# Side-chain mutations in a minibinder against D-ribose pyranase

A phenylalanine stood out on the target, D-ribose pyranase from Actinomycetes: side chains from both interface helices of a 64-residue minibinder converged on its ring. Binding was never measured, and all structures and outcomes here are computed predictions.

Target sequence: MLLNLDPVLTGRMLLALDEMGHGDAVVIADAHFTAAKLARKHLIDLPGLTSPRVLAAIRSVVVPDTYAPSLELMECPDGLLPVQSELIAAARLDGAEHRLVERFAFYDLAAEAELVIRTGETRIYGNAIFHKGVTPVPEQGGQA

Starting binder sequence: GENFTEEDYEFLEYLARLALHDGYEDAEDYLSDEFVENLAKYLGKDPEEAREAFKRVFEEVKAQ

Co-folded model of the target and the binder:
């Protein structure tokens, strides 16, 4: 447990997120998503947490990519589901875009991710791909 | 004919859950040529093996 960080953000997760380059992706997967088959680099299990809760924690330390849609959701024929609206809100896109992606194309994108987080989200279509942006340079300290 | 892995069944179950959520009552209505070709690619099986595996898993998930 570290001060000033969302407690969801473990040391292993922070390392993986910090090592991601501009445009690199993290997958936030529901409990049923085939994360093990797709996790080619890093897989983290957070079975007690929902996918929007995990995305909000990630968003507290990374900014969204701005050169392409930074949030990708699996397209549902019925339109946006409540869990997907929660994921969009959790991403706090601040002008960055989201898009809906056909299920197999979603798997193709997910296969390129630097990090896959398998959550305890039980609602179907509760998956997201989030692309890391360029972290703003911290303002120089106000030393006297 | 080779055995499907545990991960293959998890993938098939996930796709079946999507199909059922989307309102499909019959796996054949979900099994377009494009779907089967993509499924076969991800499973590393020929298209007919992939089709038959999905139909079986769809019925198992539907019955739950």
């Amino acid at each position: 447990m570290l001060l000033n960080l969302d407690p969801v953000l473990t040391g292993r997760m922070l390392l993986a997120l910090d090592e991601m380059g501009h445009g690199d992706a993290v997958v936030i997967a529901d409990a049923h998503f085939t994360a093990a088959k797709l996790a080619r680099k890093h897989l983290i299990d957070l079975p007690g947490l929902t996918s929007p809760r995990v995305l909000a924690a990630i968003r507290s330390v990374v900014v969204p990519d701005t050169y392409a849609p930074s949030l990708e959701l699996m397209e549902c024929p019925d339109g946006l589901l409540p869990v997907q609206s929660e994921l969009i809100a959790a991403a706090r896109l601040d002008g960055a875009e989201h898009r809906l992606v056909e299920r197999f194309a979603f798997y193709d994108l997910a296969a390129e991710a630097e990090l896959v987080i398998r959550t305890g989200e039980t609602r179907i279509y509760g998956n997201a791909i989030f692309h890391k942006g360029v972290t703003p340079v911290p303002e120089q300290g106000g030393q006297a | 004919g080779e055995n499907f892995t545990e991960e293959d069944y998890e993938f098939l179950e996930y796709l079946a859950r999507l199909a059922l959520h989307d309102g499909y009552e019959d796996a054949e209505d979900y099994l377009s040529d494009e779907f089967v070709e993509n499924l076969a690619k991800y499973l590393g099986k020929d298209p007919e093996e992939a089709r038959e595996a999905f139909k079986r898993v769809f019925e198992e998930v539907k019955a739950q």

The phenylalanine, target F104, shared a helix with R103 and Y107. The binder's first helix ran across this patch, reaching from target K37 to the loops carrying P77 and Y125. Each round mutated the best design so far and was compared with it.

## Round 1: F35W

F35W, in the binder's second helix, was predicted to weaken binding. Both rings packed against target F104, but binder Y30 lost its packing on target R103, and binder Y42 its backbone hydrogen bond to target K37. The larger indole may have shifted its neighbours.

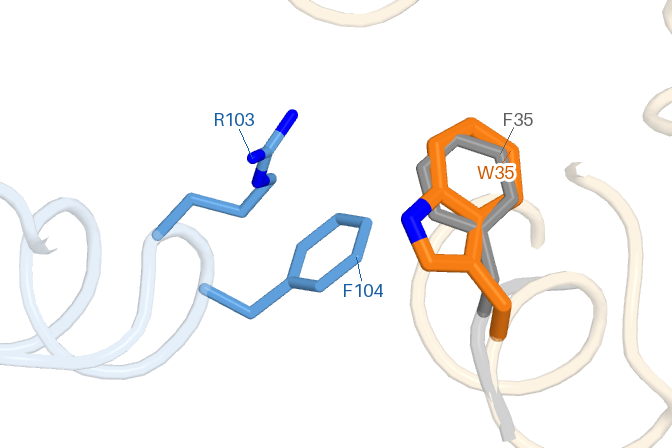
F35W beside target R103 and F104, with the old side chain gray, the new one orange and target residues blue. Only one of the repeated predictions is pictured each time, with dashes for its possible hydrogen bonds; only those that persist from model to model count as bonds in the text.

## Round 2: A27P and F35Y

Computed binding went down with A27P and F35Y together. Binder loop position 27 made no lasting target contact with either residue. Y35 retained target F104 and added R103, while binder Y14 lost target M74. Neither mutation could be singled out.

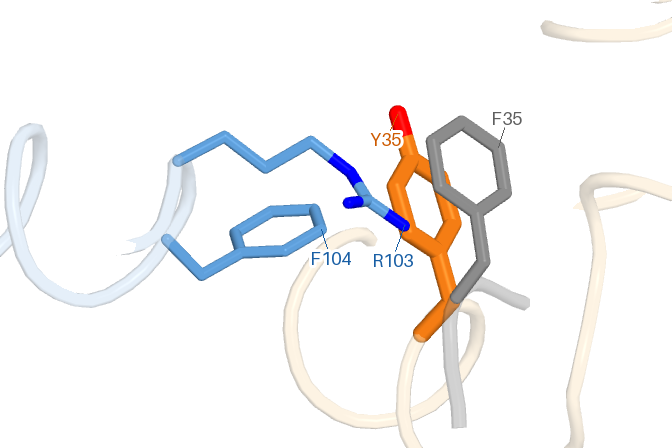
F35Y with target R103 and F104.

## Round 3: L39Y

L39Y lowered computed binding. This second-helix leucine had only grazed target F104, and the tyrosine could not be placed reliably, so the contacts offered no explanation.

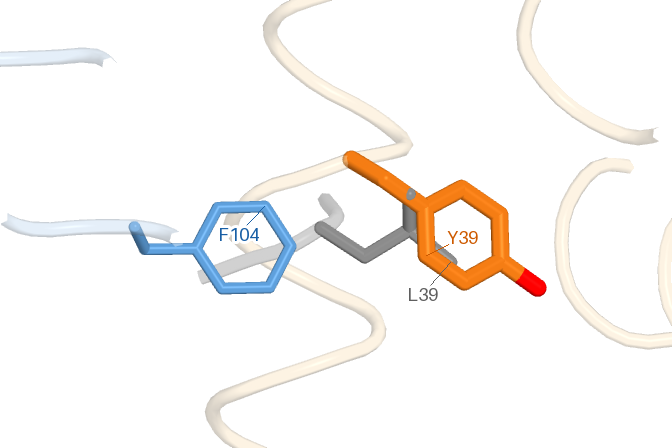
L39Y near target F104.

## Round 4: N38W

N38W, also in the second helix, was predicted to weaken binding. Asparagine had rested against target F104; tryptophan kept that contact, reached Y107, and hydrogen-bonded to D108 and the F104 backbone. However, binder Y14, H21 and Y42 lost their packing against target M74, L81 and F104, respectively. Local gains apparently came at the expense of the wider fit.

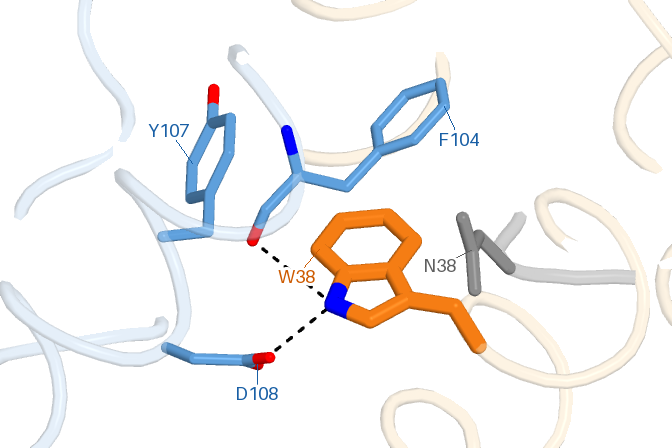
N38W with target F104, Y107 and D108.

## Round 5: L15E

With L15E, made in the still unchanged starting design, computed binding rose sharply, and the mutation was carried forward. Leucine, midway along the first helix, had touched target F104. Glutamate instead lay against target R103 and Y107, forming a salt bridge with the arginine and a hydrogen bond with the tyrosine. Its carboxylate probably satisfied polar groups that leucine could not. Binder E7 also gained target A36 and K37, and binder Y14 gained target T34, although binder Y30 stopped packing against target R103.

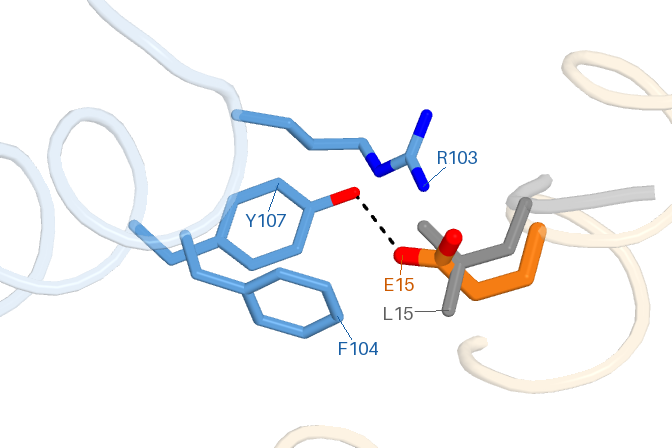
L15E with target R103, F104 and Y107.

## Round 6: E10P

E10P was predicted to weaken binding greatly. Glutamate had only brushed target T34, A36 and R118, and proline brushed T34 alone. Binder E7 lost target K37, and binder Y14 lost target T34. Proline lacks a backbone amide hydrogen and may have distorted the first helix.

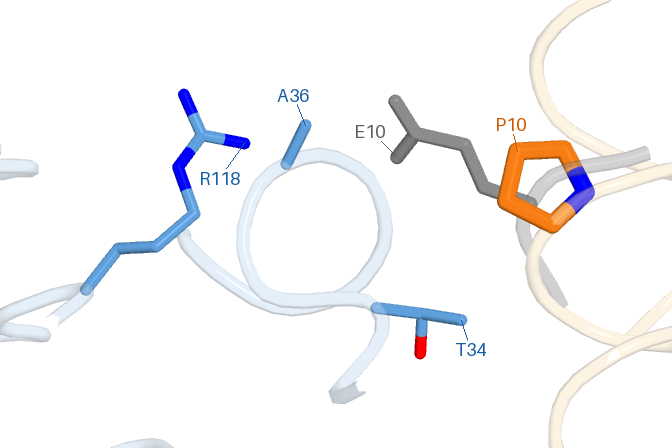
E10P with target T34, A36 and R118.

## Round 7: L18I

L18I left computed binding essentially unchanged and was not kept. The first-helix leucine had contacted target M74, R103, I124 and Y125. Isoleucine, equally large and hydrophobic, held all but M74, while binder Y14 lost target T34.

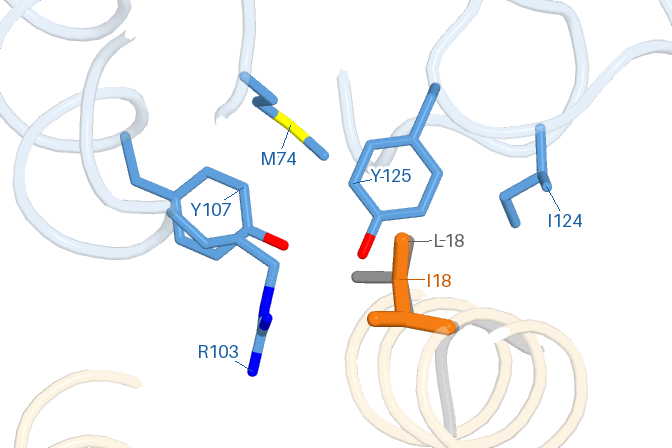
L18I with target M74, R103, Y107, I124 and Y125.

## Round 8: L18M

Computed binding fell with L18M. Methionine kept the same partners as isoleucine, so losing target M74 was an unlikely explanation. Binder Y14 gained a hydrogen bond to target D30, but binder E7 lost target K37. The more flexible side chain may have filled the site less snugly.

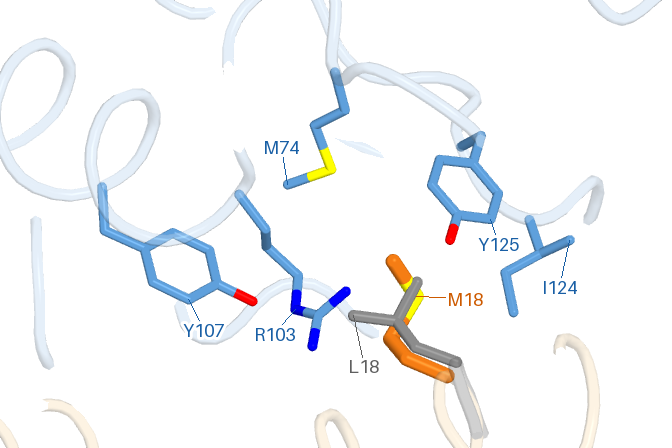
L18M with target M74, R103, Y107, I124 and Y125.

## Round 9: E15K

E15K sent computed binding steeply down. Lysine touched target F104 and hydrogen-bonded to the R103 backbone, but the salt bridge to R103 and the hydrogen bond to Y107 disappeared. Together with L15E, this charge reversal suggested that the arginine favored an acidic partner.

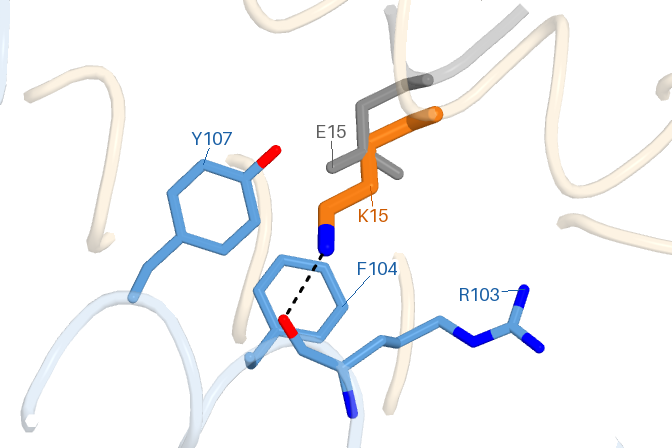
E15K with target R103, F104 and Y107.

## Round 10: E6P

E6P made no appreciable difference to predicted binding and was set aside. Neither residue consistently touched the target, though binder E10 gained a hydrogen bond to the target A36 backbone. Proline was probably tolerated because position 6 lay near the start of the helix, where its missing amide hydrogen matters less.

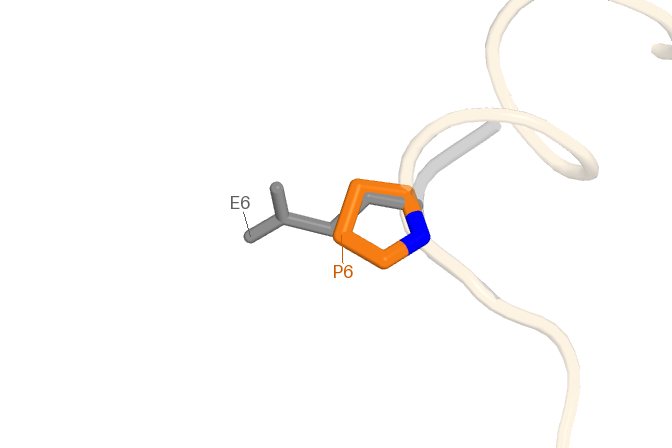
E6P, with no target residue close enough to be drawn.

## Round 11: F11L

F11L was predicted to strengthen binding and joined L15E in the best design so far. The first-helix phenylalanine had contacted target T34, K37 and Y107. Leucine gave up Y107, kept the others, and hydrogen-bonded to T34 through its backbone. The smaller side chain may have let the helix settle better, although that hydrogen bond did not persist in later designs.

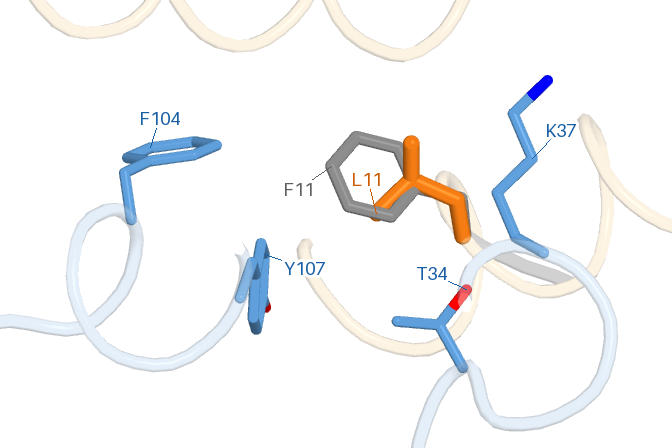
F11L with target T34, K37, F104 and Y107.

## Round 12: L18I

Repeated alongside L11, L18I again left computed binding level and was not retained. As before, isoleucine released target M74 and held R103, I124 and Y125. Binder L11 exchanged target K37 for Y107.

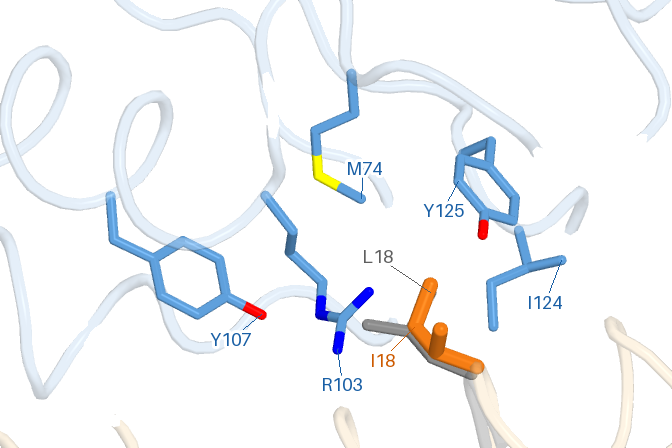
L18I among target M74, R103, Y107, I124 and Y125.

## Round 13: E10F

Predicted binding weakened with E10F. By now, glutamate lay against target T34, hydrogen-bonded to the A35 and A36 backbones, and formed a salt bridge with R118. Phenylalanine merely touched A36, and losing the polar network was the likely cost. Binder L11 gained target Y107, while binder Y14 lost target I124.

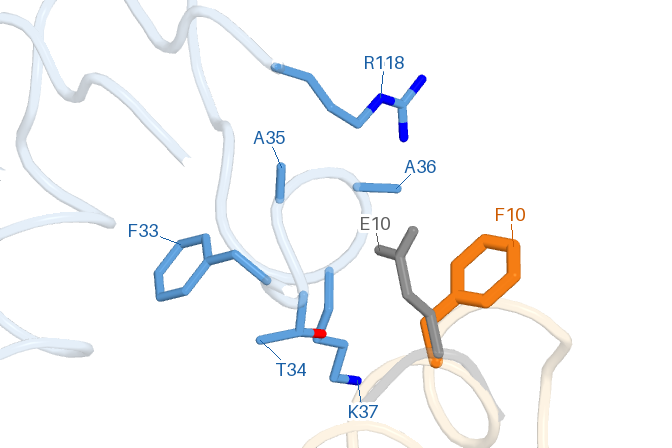
E10F with target F33, T34, A35, A36, K37 and R118.

## Round 14: E10Y

E10Y likewise lowered computed binding. Tyrosine contacted only target A36, with the same shifts at binder L11 and Y14. Its neutral hydroxyl apparently could not replace a carboxylate that engaged both the target backbone and R118.

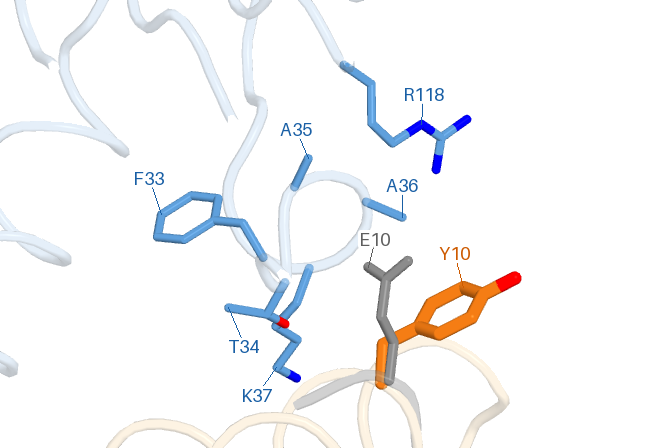
E10Y with target F33, T34, A35, A36, K37 and R118.

## Round 15: L18I and Y42M

Computed binding went up with L18I and Y42M, and both were carried forward. I18 again lost target M74. In the second helix, M42 preserved tyrosine's backbone hydrogen bond to target K37 and its packing against F104 and Y107, but dropped L38 and the hydrogen bonds to D108. Binder Y14 traded packing on target T34 for a hydrogen bond to D30, binder H21 gained target L81, and binder K41 lost its salt bridge to target D108.

Because L18I alone had been neutral, the gain plausibly arose from Y42M or from the pairing; Y42M was never tested alone.

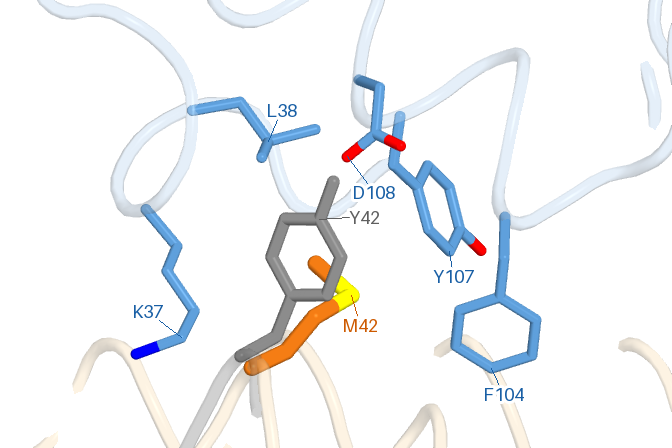
Y42M with target K37, L38, F104, Y107 and D108.

## Round 16: L11K and D22M

L11K with D22M was predicted to weaken binding severely. K11 kept target T34 but lost K37, whose like charge may have repelled it. Farther along the first helix, M22 kept target P77 but lacked aspartate's hydrogen bond to Y125. Binder D8 lost its salt bridge to target K37, and binder E10 its hydrogen bonds to target A35 and A36. New contacts from binder Y14 and E15 evidently did not compensate, and the two mutations' effects could not be separated.

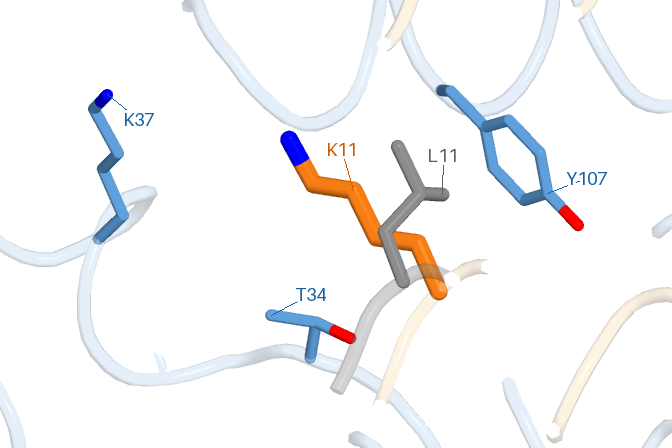
L11K with target T34, K37 and Y107.

## Round 17: M42F

Computed binding held steady with M42F, so methionine stayed. Phenylalanine retained the contacts with target K37, F104 and Y107 and added L38. Binder K41 regained its salt bridge to target D108 and binder E15 gained target F104, while binder L11 lost target K37. Either nonpolar side chain seemed to suit this position.

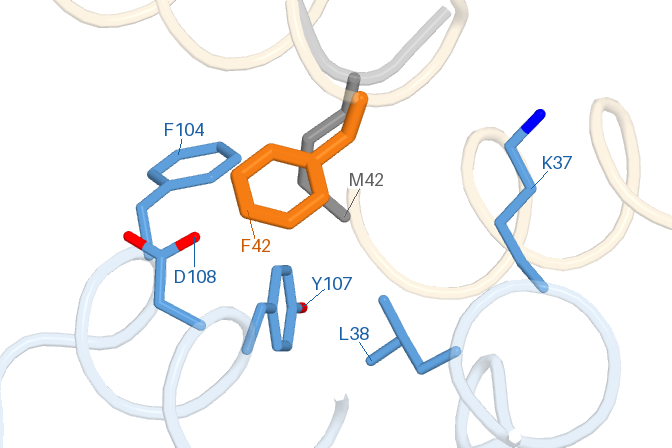
M42F with target K37, L38, F104, Y107 and D108.

## The final design: F11L, L15E, L18I and Y42M

The best design overall came from round 15. Its interface was modelled with confidence, and its predicted binding was far stronger than that of the starting design.

Final binder sequence: GENFTEEDYELLEYEARIALHDGYEDAEDYLSDEFVENLAKMLGKDPEEAREAFKRVFEEVKAQ

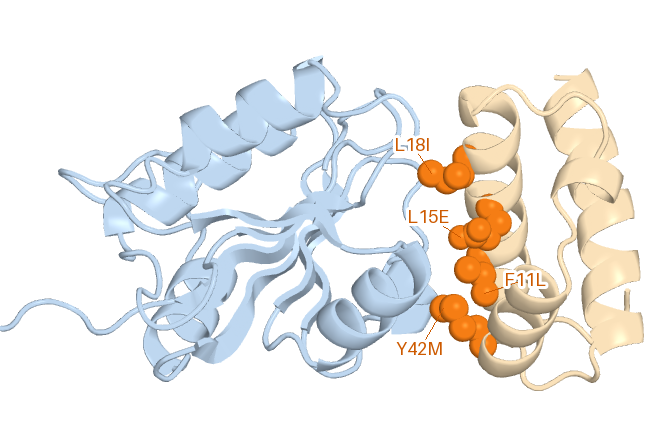
The whole final complex, with the target pale blue, the binder pale orange and side chains that differ from the start as orange spheres.

## What the target favored

The predictions most clearly favored glutamate at binder position 15, facing target R103 and Y107, and at position 10, facing target R118 and the A35–A36 backbone. Nonpolar side chains suited other binder positions: leucine over phenylalanine at 11, leucine or isoleucine at 18, and methionine or phenylalanine at 42.

Binder Y14 lay among target H32, F33, M74, Y107 and I124 and hydrogen-bonded to D30 and N127, while binder D8 and D22 paired with target K37 and Y125, respectively. None of these was mutated alone, so their importance was inferred from contacts.

The predictions disfavored bulkier residues at binder positions 35, 38 and 39 around target F104, proline or aromatic rings at 10, methionine at 18, lysine at 15, and L11K combined with D22M. Overall, they favored acidic groups opposite the target's basic residues, with hydrophobic packing that did not crowd F104.